Interface edits in a nanobody designed against a DUF3168 domain-containing protein

The target was a DUF3168 domain-containing protein from Eubacteriales, or possibly one domain of it: MFDPFNRVFTIVKRKIYPECNNAGTTTDGSPPAFPYAGFRQLDNATTADDLENNENAVNSVIEITTYSNKNLTEAKQIAALASDAMRELGYRRTGPFTPQNAADTNIYRVIYRFNRVIGAGEEL

The starting nanobody, numbered sequentially along its chain, was: QLQLVESGGGLVQAGGSMRLSCAASGTISNYEMGWHRQAPGKQRELVAKIWDDLTYYDDSVKGRFTISRDNTKNTVYLQMNSLKVEDTAVYYCAATDGWGFGPYYWGQGTQVTVSS

The two are predicted to dock like this:
Amino acid sequence: MFDPFNRVFTIVKRKIYPECNNAGTTTDGSPPAFPYAGFRQLDNATTADDLENNENAVNSVIEITTYSNKNLTEAKQIAALASDAMRELGYRRTGPFTPQNAADTNIYRVIYRFNRVIGAGEEL
Amino acid sequence: QLQLVESGGGLVQAGGSMRLSCAASGTISNYEMGWHRQAPGKQRELVAKIWDDLTYYDDSVKGRFTISRDNTKNTVYLQMNSLKVEDTAVYYCAATDGWGFGPYYWGQGTQVTVSS
């Protein structure tokens, strides 16, 4: 089964590295050094394109969360770089979600989600 | 389990140069490799790191230190130029998985002492 997640992670990590050199595909609740970016695959399900009788497409859904302990502007700047890279990879962004801080936390984050339907034989 | 062994530390006069080496027990091409340092009574701090062909340097060493890797020798280097007394520390080689926020593997450390 085609799964673009690891390739997307590698490409986006390279693009954000000058501004954010801590990126990973899993967090266990112990944050790395700030700033950092977390990558999650939310979906890679086979999708029907039954107008052409093709069922070899996947709906790739990836979430990227950027974290700063300084300010929201830093998290937003890193997220913009990640979003530009995802757009170059043909993904469509769903809007940002910035959770309210818990009391006394100085953790600022931006959450973006991206999707692309990727047909069999397409390359990233 | 990746094992790391540092070498090349010692005494050097301020303004001098020194090259540290870190030999790994296995393939390092998929790891993010780095150098950290710890002065007495201070916390261990990141000095430089390298992932693939991308490098990062702490502002205190930018322009003076160069990290590099030789994947065929499973070795990482730290070239330190224009050394200052404040660079005196134990220098540790570190490795972590380039795909996640997994645990760090650490070397034993090598002492660098910069005299005025």
């Amino acid at each position: 089964m085609f799964d673009p997640f690891n390739r997307v992670f590698t490409i986006v990590k390279r693009k954000i590295y000058p501004e954010c050199n801590n990126a990973g595909t899993t967090t266990d609740g112990s944050p790395p050094a700030f700033p950092y970016a977390g990558f999650r695959q939310l979906d890679n399900a086979t999708t029907a394109d039954d107008l052409e009788n093709n069922e070899n497409a996947v709906n790739s859904v990836i979430e990227i969360t950027t974290y700063s302990n300084k300010n929201l502007t830093e998290a937003k700047q890193i997220a913009a770089l990640a979003s530009d890279a995802m757009r170059e990879l043909g993904y469509r962004r769903t809007g940002p979600f910035t959770p309210q801080n818990a009391a006394d936390t100085n953790i600022y984050r931006v959450i973006y989600r991206f999707n692309r339907v990727i047909g069999a034989g397409e390359e990233l | 389990q990746l094992q790391l062994v540092e070498s090349g530390g010692g005494l050097v006069q301020a303004g001098g140069s020194m090259r540290l080496s870190c030999a790994a027990s296995g393939t390092i091409s998929n790891y993010e490799m780095g150098w950290h340092r710890q002065a007495p009574g201070k916390q261990r701090e990141l000095v430089a790191k390298i992932w693939d062909d991308l490098t990062y340097y702490d502002d205190s060493v930018k322009g003076r230190f160069t990290i590099s890797r030789d994947n065929t020798k499973n070795t990482v280097y730290l070239q330190m130029n224009s050394l200052k007394v404040e660079d005196t520390a134990v220098y540790y080689c570190a490795a972590t998985d380039g795909w996640g926020f997994g645990p760090y593997y650490w070397g034993q450390g090598t002492q660098v002492t910069v005299s005025s």

All structures and outcomes below were computed, and none was confirmed by experiment.

1. D52G and F101S replaced binder Asp52, which formed a salt bridge with target Arg14, and Phe101, which rested on target Ala23, Gly24, Pro32 and Tyr36. The pair ranked far worse than the starting design, which remained the working design. No reliable pose emerged, perhaps because the small side chains left both patches uncovered.

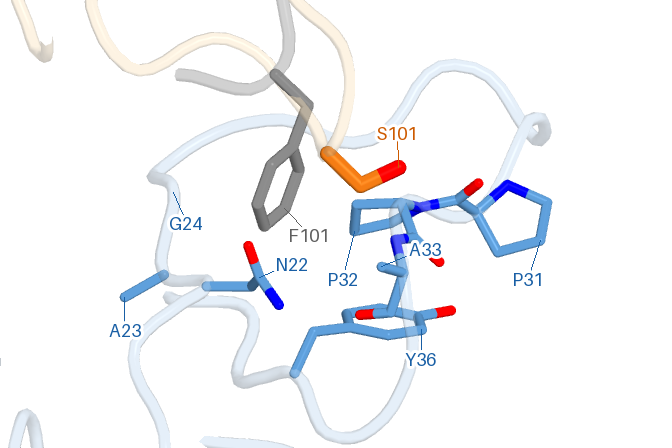
F101S overlaid on the earlier pose near target Ala23, Gly24, Pro32 and Tyr36, with the old side chain gray, the new one orange and target residues blue. Here and below, any dashes link polar atoms that lie close in one sampled model; the description keeps to bonds found in a majority of the models.

2. D52L and Y56T altered the same Arg14 partner and the tyrosine lying against target Asn21. Predicted to be strongly deleterious, they were discarded. The binder could not be placed with confidence; leucine may suit arginine poorly, and threonine may fall short of Asn21.

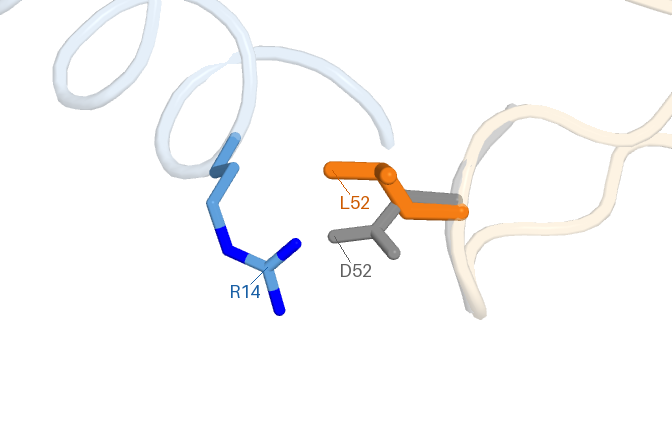
D52L overlaid on the earlier pose beside target Arg14.

3. D52Q again replaced the bridging aspartate, while G98Q changed a glycine whose backbone hydrogen-bonded to target Lys13. This variant ranked better and became the working design. Gln52 hydrogen-bonded to and lay against target Arg14, suggesting that a neutral polar group sufficed. Gln98 kept the backbone bond, although binder Phe101 lost its packing against target Ala23, Gly24 and Pro32. Neither edit could be credited alone.

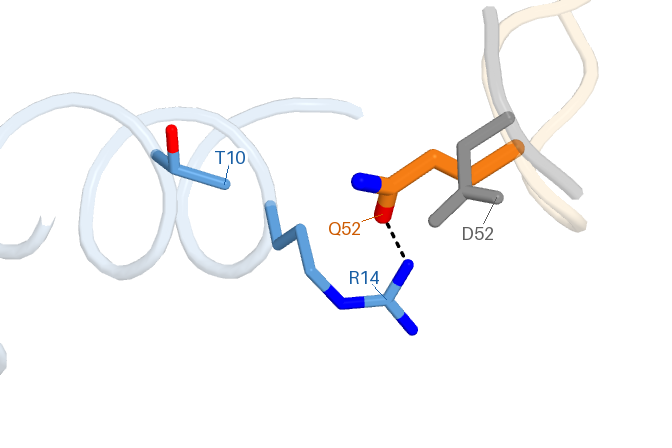
D52Q with target Thr10 and Arg14.

4. T55F changed a threonine that grazed target Tyr17, and W99H a tryptophan that covered target Asn6 and Phe9 and shared a backbone hydrogen bond with target Thr25. The result was far inferior by the score and was dropped. Phe55 remained peripheral, and His99 kept only the backbone bond, so lost packing probably contributed.

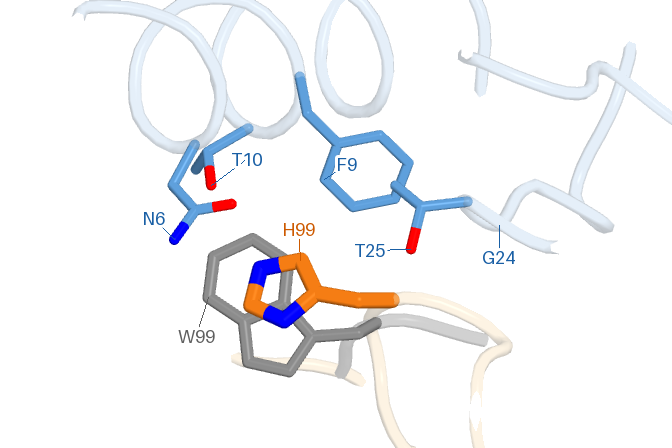
W99H with target Asn6, Phe9 and Thr25.

5. L54H and F101R replaced a leucine nestled against target Arg14 and Tyr17 and a phenylalanine now only brushing target Thr25 and Thr26. The working design proved far superior by the score. The variant had no dependable pose, possibly because both positions favor less polar side chains.

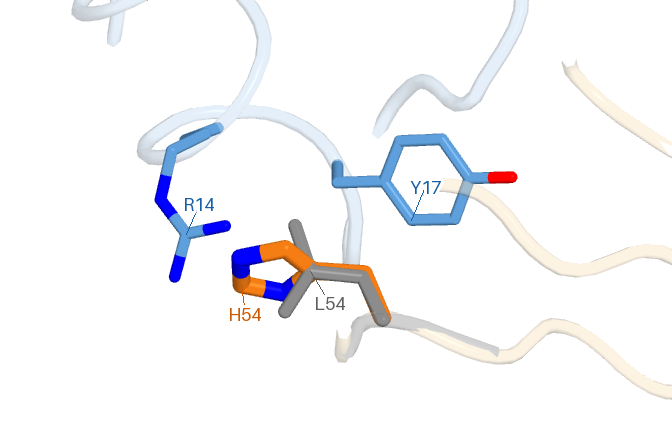
L54H overlaid on the earlier pose near target Arg14 and Tyr17.

6. W51S removed an indole spanning target Thr10, Lys13, Arg14 and Tyr17, while F101W enlarged the ring near target Thr25 and Thr26. The variant ranked far worse and was set aside. Its placement was uncertain, but serine seemed unlikely to cover the helix face as tryptophan had.

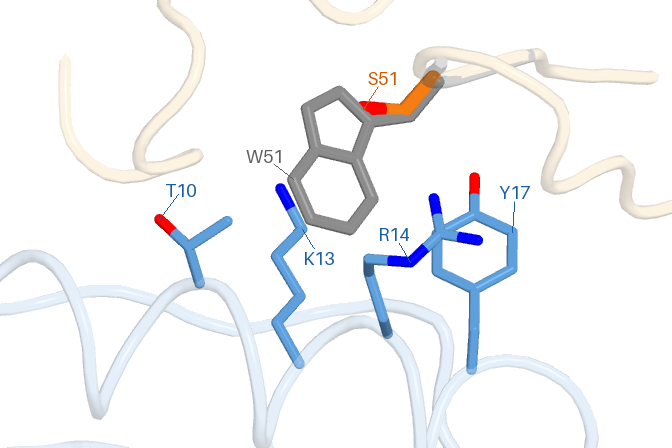
W51S overlaid on the earlier pose against target Thr10, Lys13, Arg14 and Tyr17.

7. L54I reshaped the side chain on target Arg14 and Tyr17, and W99S shortened the one on target Asn6 and Phe9. The combination was predicted to be deleterious and was not kept. In a shifted pose, Ile54 retained its contacts, whereas Ser99 held only the backbone bond to target Thr25. The backbone of binder Gln98 switched from target Lys13 to Thr25, and that of binder Thr55 bonded to target Tyr17. These bonds apparently did not offset the lost packing.

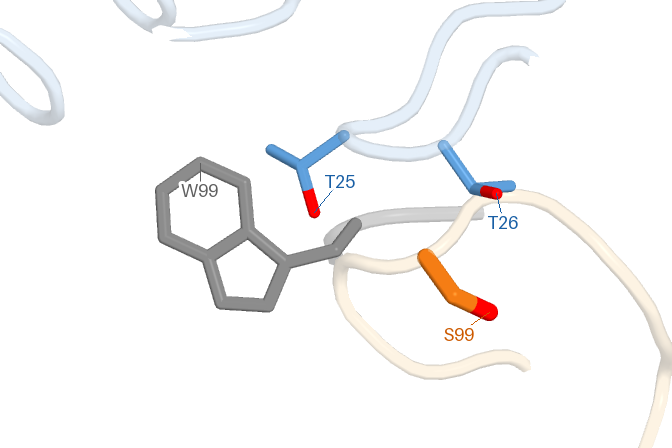
W99S near target Thr25 and Thr26, with the old binder overlaid on the new pose.

8. K49L replaced a lysine hydrogen-bonded to target Asn21 and Asn22, and W51V the tryptophan lying across the target helix. Far inferior by the score, the pair was rejected. No trustworthy pose resulted. Leucine's side chain cannot hydrogen-bond and valine offers little surface, so either edit could have been responsible.

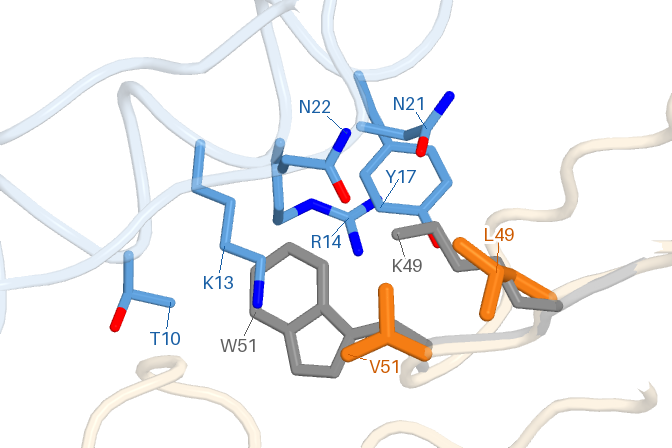
W51V and K49L overlaid on the earlier pose near target Lys13, Arg14, Tyr17, Asn21 and Asn22.

9. D53Y replaced an aspartate salt-bridged to target Arg14, and Y56F took the hydroxyl from the ring on target Asn21. They ranked far worse, leaving the working design unchanged. Without a reliable pose, loss of the negative charge was only a plausible explanation.

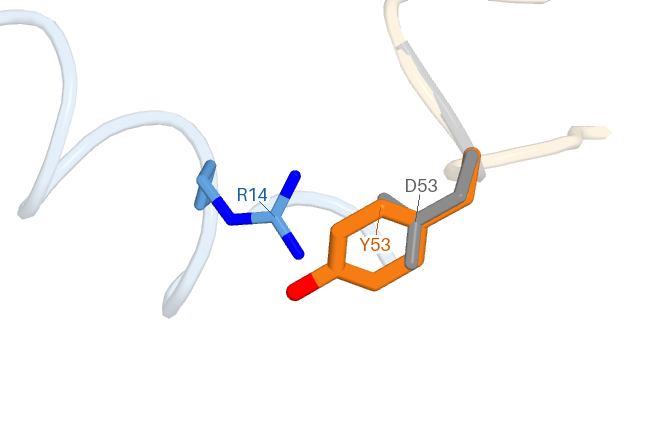
D53Y overlaid on the earlier pose beside target Arg14.

10. L54D and Q98F changed the leucine on target Arg14 and Tyr17 and the glutamine whose backbone bonded to target Lys13. The predicted effect was strongly deleterious, and neither edit was retained. The complex was not confidently modelled; aspartate may have been a poor substitute for leucine's nonpolar surface, despite the nearby arginine.

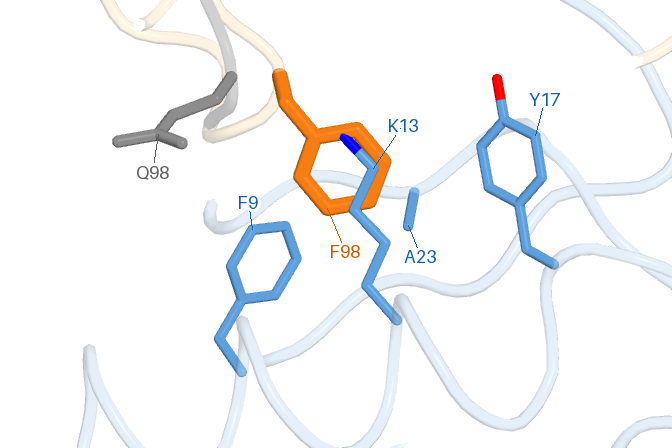
Q98F overlaid on the earlier pose near target Phe9, Lys13, Tyr17 and Ala23.

11. D53E lengthened the acid paired with target Arg14, and T55S trimmed the threonine skimming target Tyr17. The variant ranked worse and was dropped. Glu53 preserved the salt bridge and Ser55 lightly touched target Tyr17 and Pro18, so the contacts did not explain the decline.

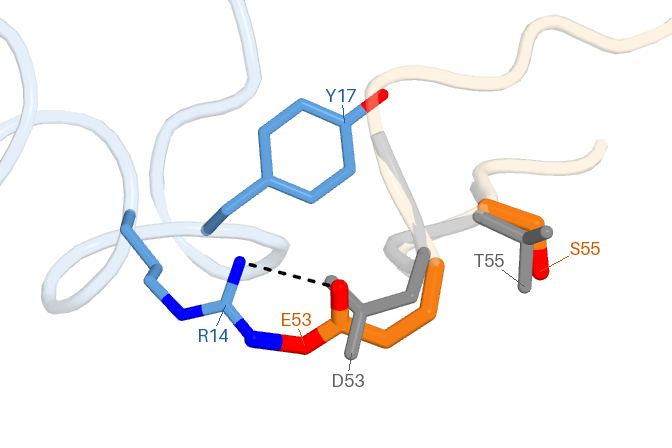
D53E and T55S with target Arg14 and Tyr17.

12. W51Y and W99T replaced, respectively, the tryptophan on target Thr10, Lys13, Arg14 and Tyr17 and the one on target Asn6 and Phe9. The variant ranked far below the working design and gave no credible pose. Shrinking both side chains probably removed too much packing surface.

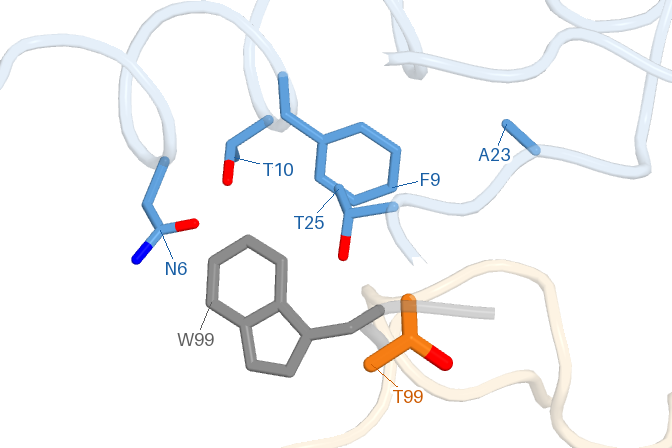
W99T with target Asn6, Phe9 and Thr25.

13. D53G removed the carboxylate facing target Arg14, while G100S changed a glycine in marginal contact with target Ala23 and Gly24. This pair was predicted to be strongly deleterious and was discarded. The pose was uncertain, although, as in round 9, the missing salt bridge was a likely contributor.

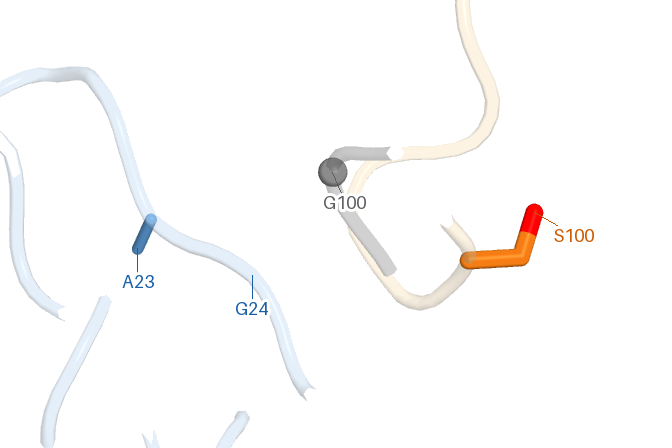
G100S overlaid on the earlier pose near target Ala23 and Gly24.

14. W99S removed the ring on target Asn6 and Phe9, and G100L added bulk at the glycine near target Ala23 and Gly24. Together they were predicted to be roughly neutral, and the working design stood. Ser99 contacted target Phe9 and bonded through its backbone to Thr25. Leu100 met target Thr26, and binder Phe101 settled onto target Asn22, Ala23 and Gly24. This added packing may have compensated for the missing indole.

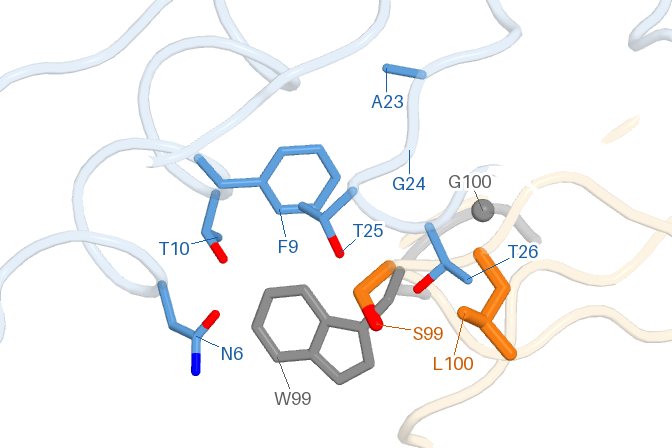
W99S and G100L with target Asn6, Phe9, Thr25 and Thr26.

15. G100R and F101Y changed neighbors that only grazed the target, Gly100 at Ala23 and Gly24, and Phe101 at Thr25 and Thr26. Superior by the score, both were carried forward. The Arg100 backbone hydrogen-bonded to target Thr26, while Tyr101 hydrogen-bonded to target Asn22 and lay against it and Ala23, Pro32 and Tyr36. Closer engagement of CDR3 probably explained their joint gain.

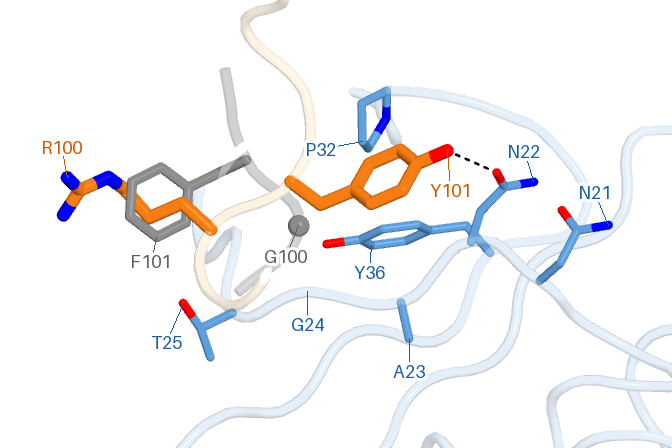
F101Y and G100R with target Asn22, Ala23, Pro32 and Tyr36.

16. L54W enlarged the leucine on target Arg14 and Tyr17, and Y101W the tyrosine on target Asn22, Ala23, Pro32 and Tyr36. The variant ranked far worse than the new working design. It could not be positioned reliably, perhaps because an indole was too bulky at one or both sites.

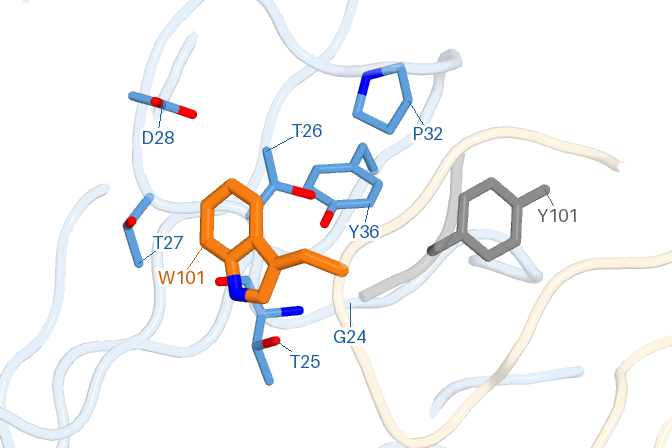
Y101W overlaid on the earlier pose near target Gly24, Thr26, Pro32 and Tyr36.

17. W99Y exchanged the ring on target Asn6 and Phe9, and Y101F restored phenylalanine in place of the tyrosine bonded to target Asn22. The edits were predicted to be beneficial and entered the working design. Tyr99 kept the packing and the backbone bonding to target Thr25. Phe101 gave up target Asn22 but contacted Ala23, Gly24, Thr26, Pro32, Tyr36 and Gly38, suggesting a snugger fit, though neither edit was tested alone.

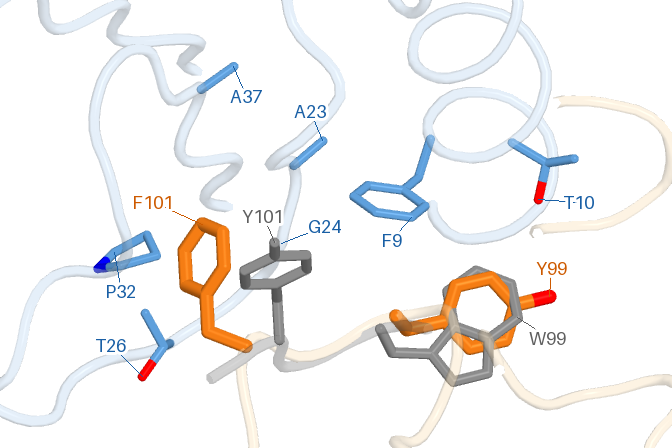
Y101F and W99Y with target Phe9, Ala23, Gly24, Thr26 and Pro32.

18. Q52E put a charge in place of the glutamine hydrogen-bonded to target Arg14, and L54Y replaced the leucine on target Arg14 and Tyr17. The pair was inferior by the score and was not adopted. Tyr54 kept the packing and Glu52 formed a salt bridge with Arg14, but binder Asp53 lost its own, so the acids may have competed for the arginine.

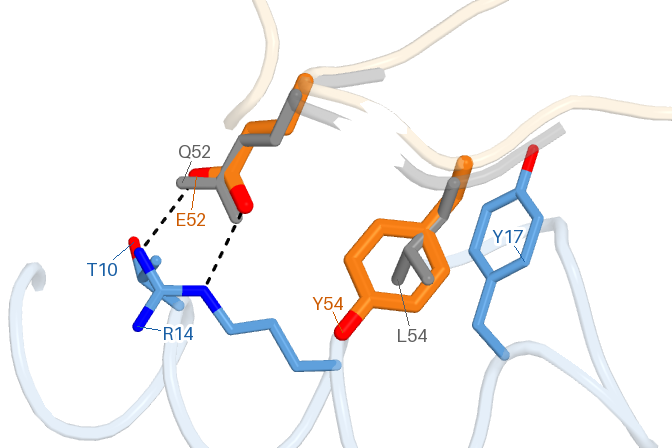
L54Y and Q52E with target Thr10, Arg14 and Tyr17.

The best design came from round 17 and carried D52Q, G98Q, W99Y and G100R. It ranked far better than the start and had a confidently predicted interface. Its sequence was: QLQLVESGGGLVQAGGSMRLSCAASGTISNYEMGWHRQAPGKQRELVAKIWQDLTYYDDSVKGRFTISRDNTKNTVYLQMNSLKVEDTAVYYCAATDQYRFGPYYWGQGTQVTVSS

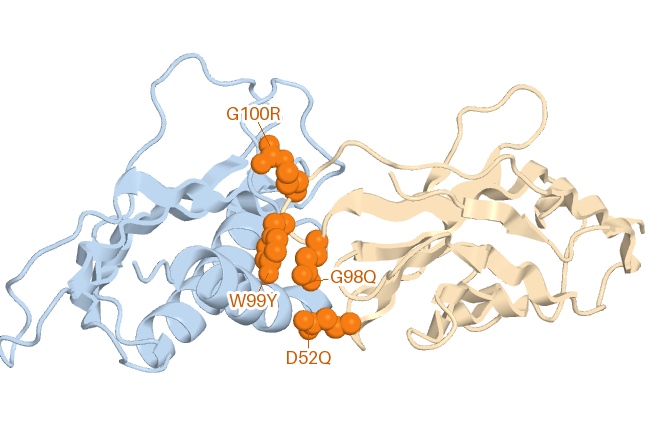
The whole final complex, with the target pale blue, the binder pale orange and side chains that differ from the start as orange spheres.

Against the target helix, the predictions favored a broad aromatic at binder position 51 and a medium-sized aliphatic at 54, both lying on target Arg14 and Tyr17. Arg14 was best served by a short acid, binder Asp53, beside neutral, polar Gln52. Target Lys13 was met by binder Glu32, through a salt bridge, and by the Gln98 backbone. In the adjoining target loop, Asn21 and Asn22 took hydrogen bonds from binder Lys49, with binder Tyr56 resting on Asn21.

In CDR3, the predictions favored Tyr99 on target Asn6 and Phe9, with its backbone bonded to target Thr25, followed by Arg100 and by Phe101 in the patch around target Ala23, Pro32 and Tyr36. They disfavored shrinking Trp51, replacing Lys49, Asp53, Leu54 or Tyr56, placing glycine or leucine at 52, and placing serine, arginine or tryptophan at 101. A small residue at 99 was tolerated only when its neighbors gained packing. Because every round paired edits, these single-position preferences remain inferences.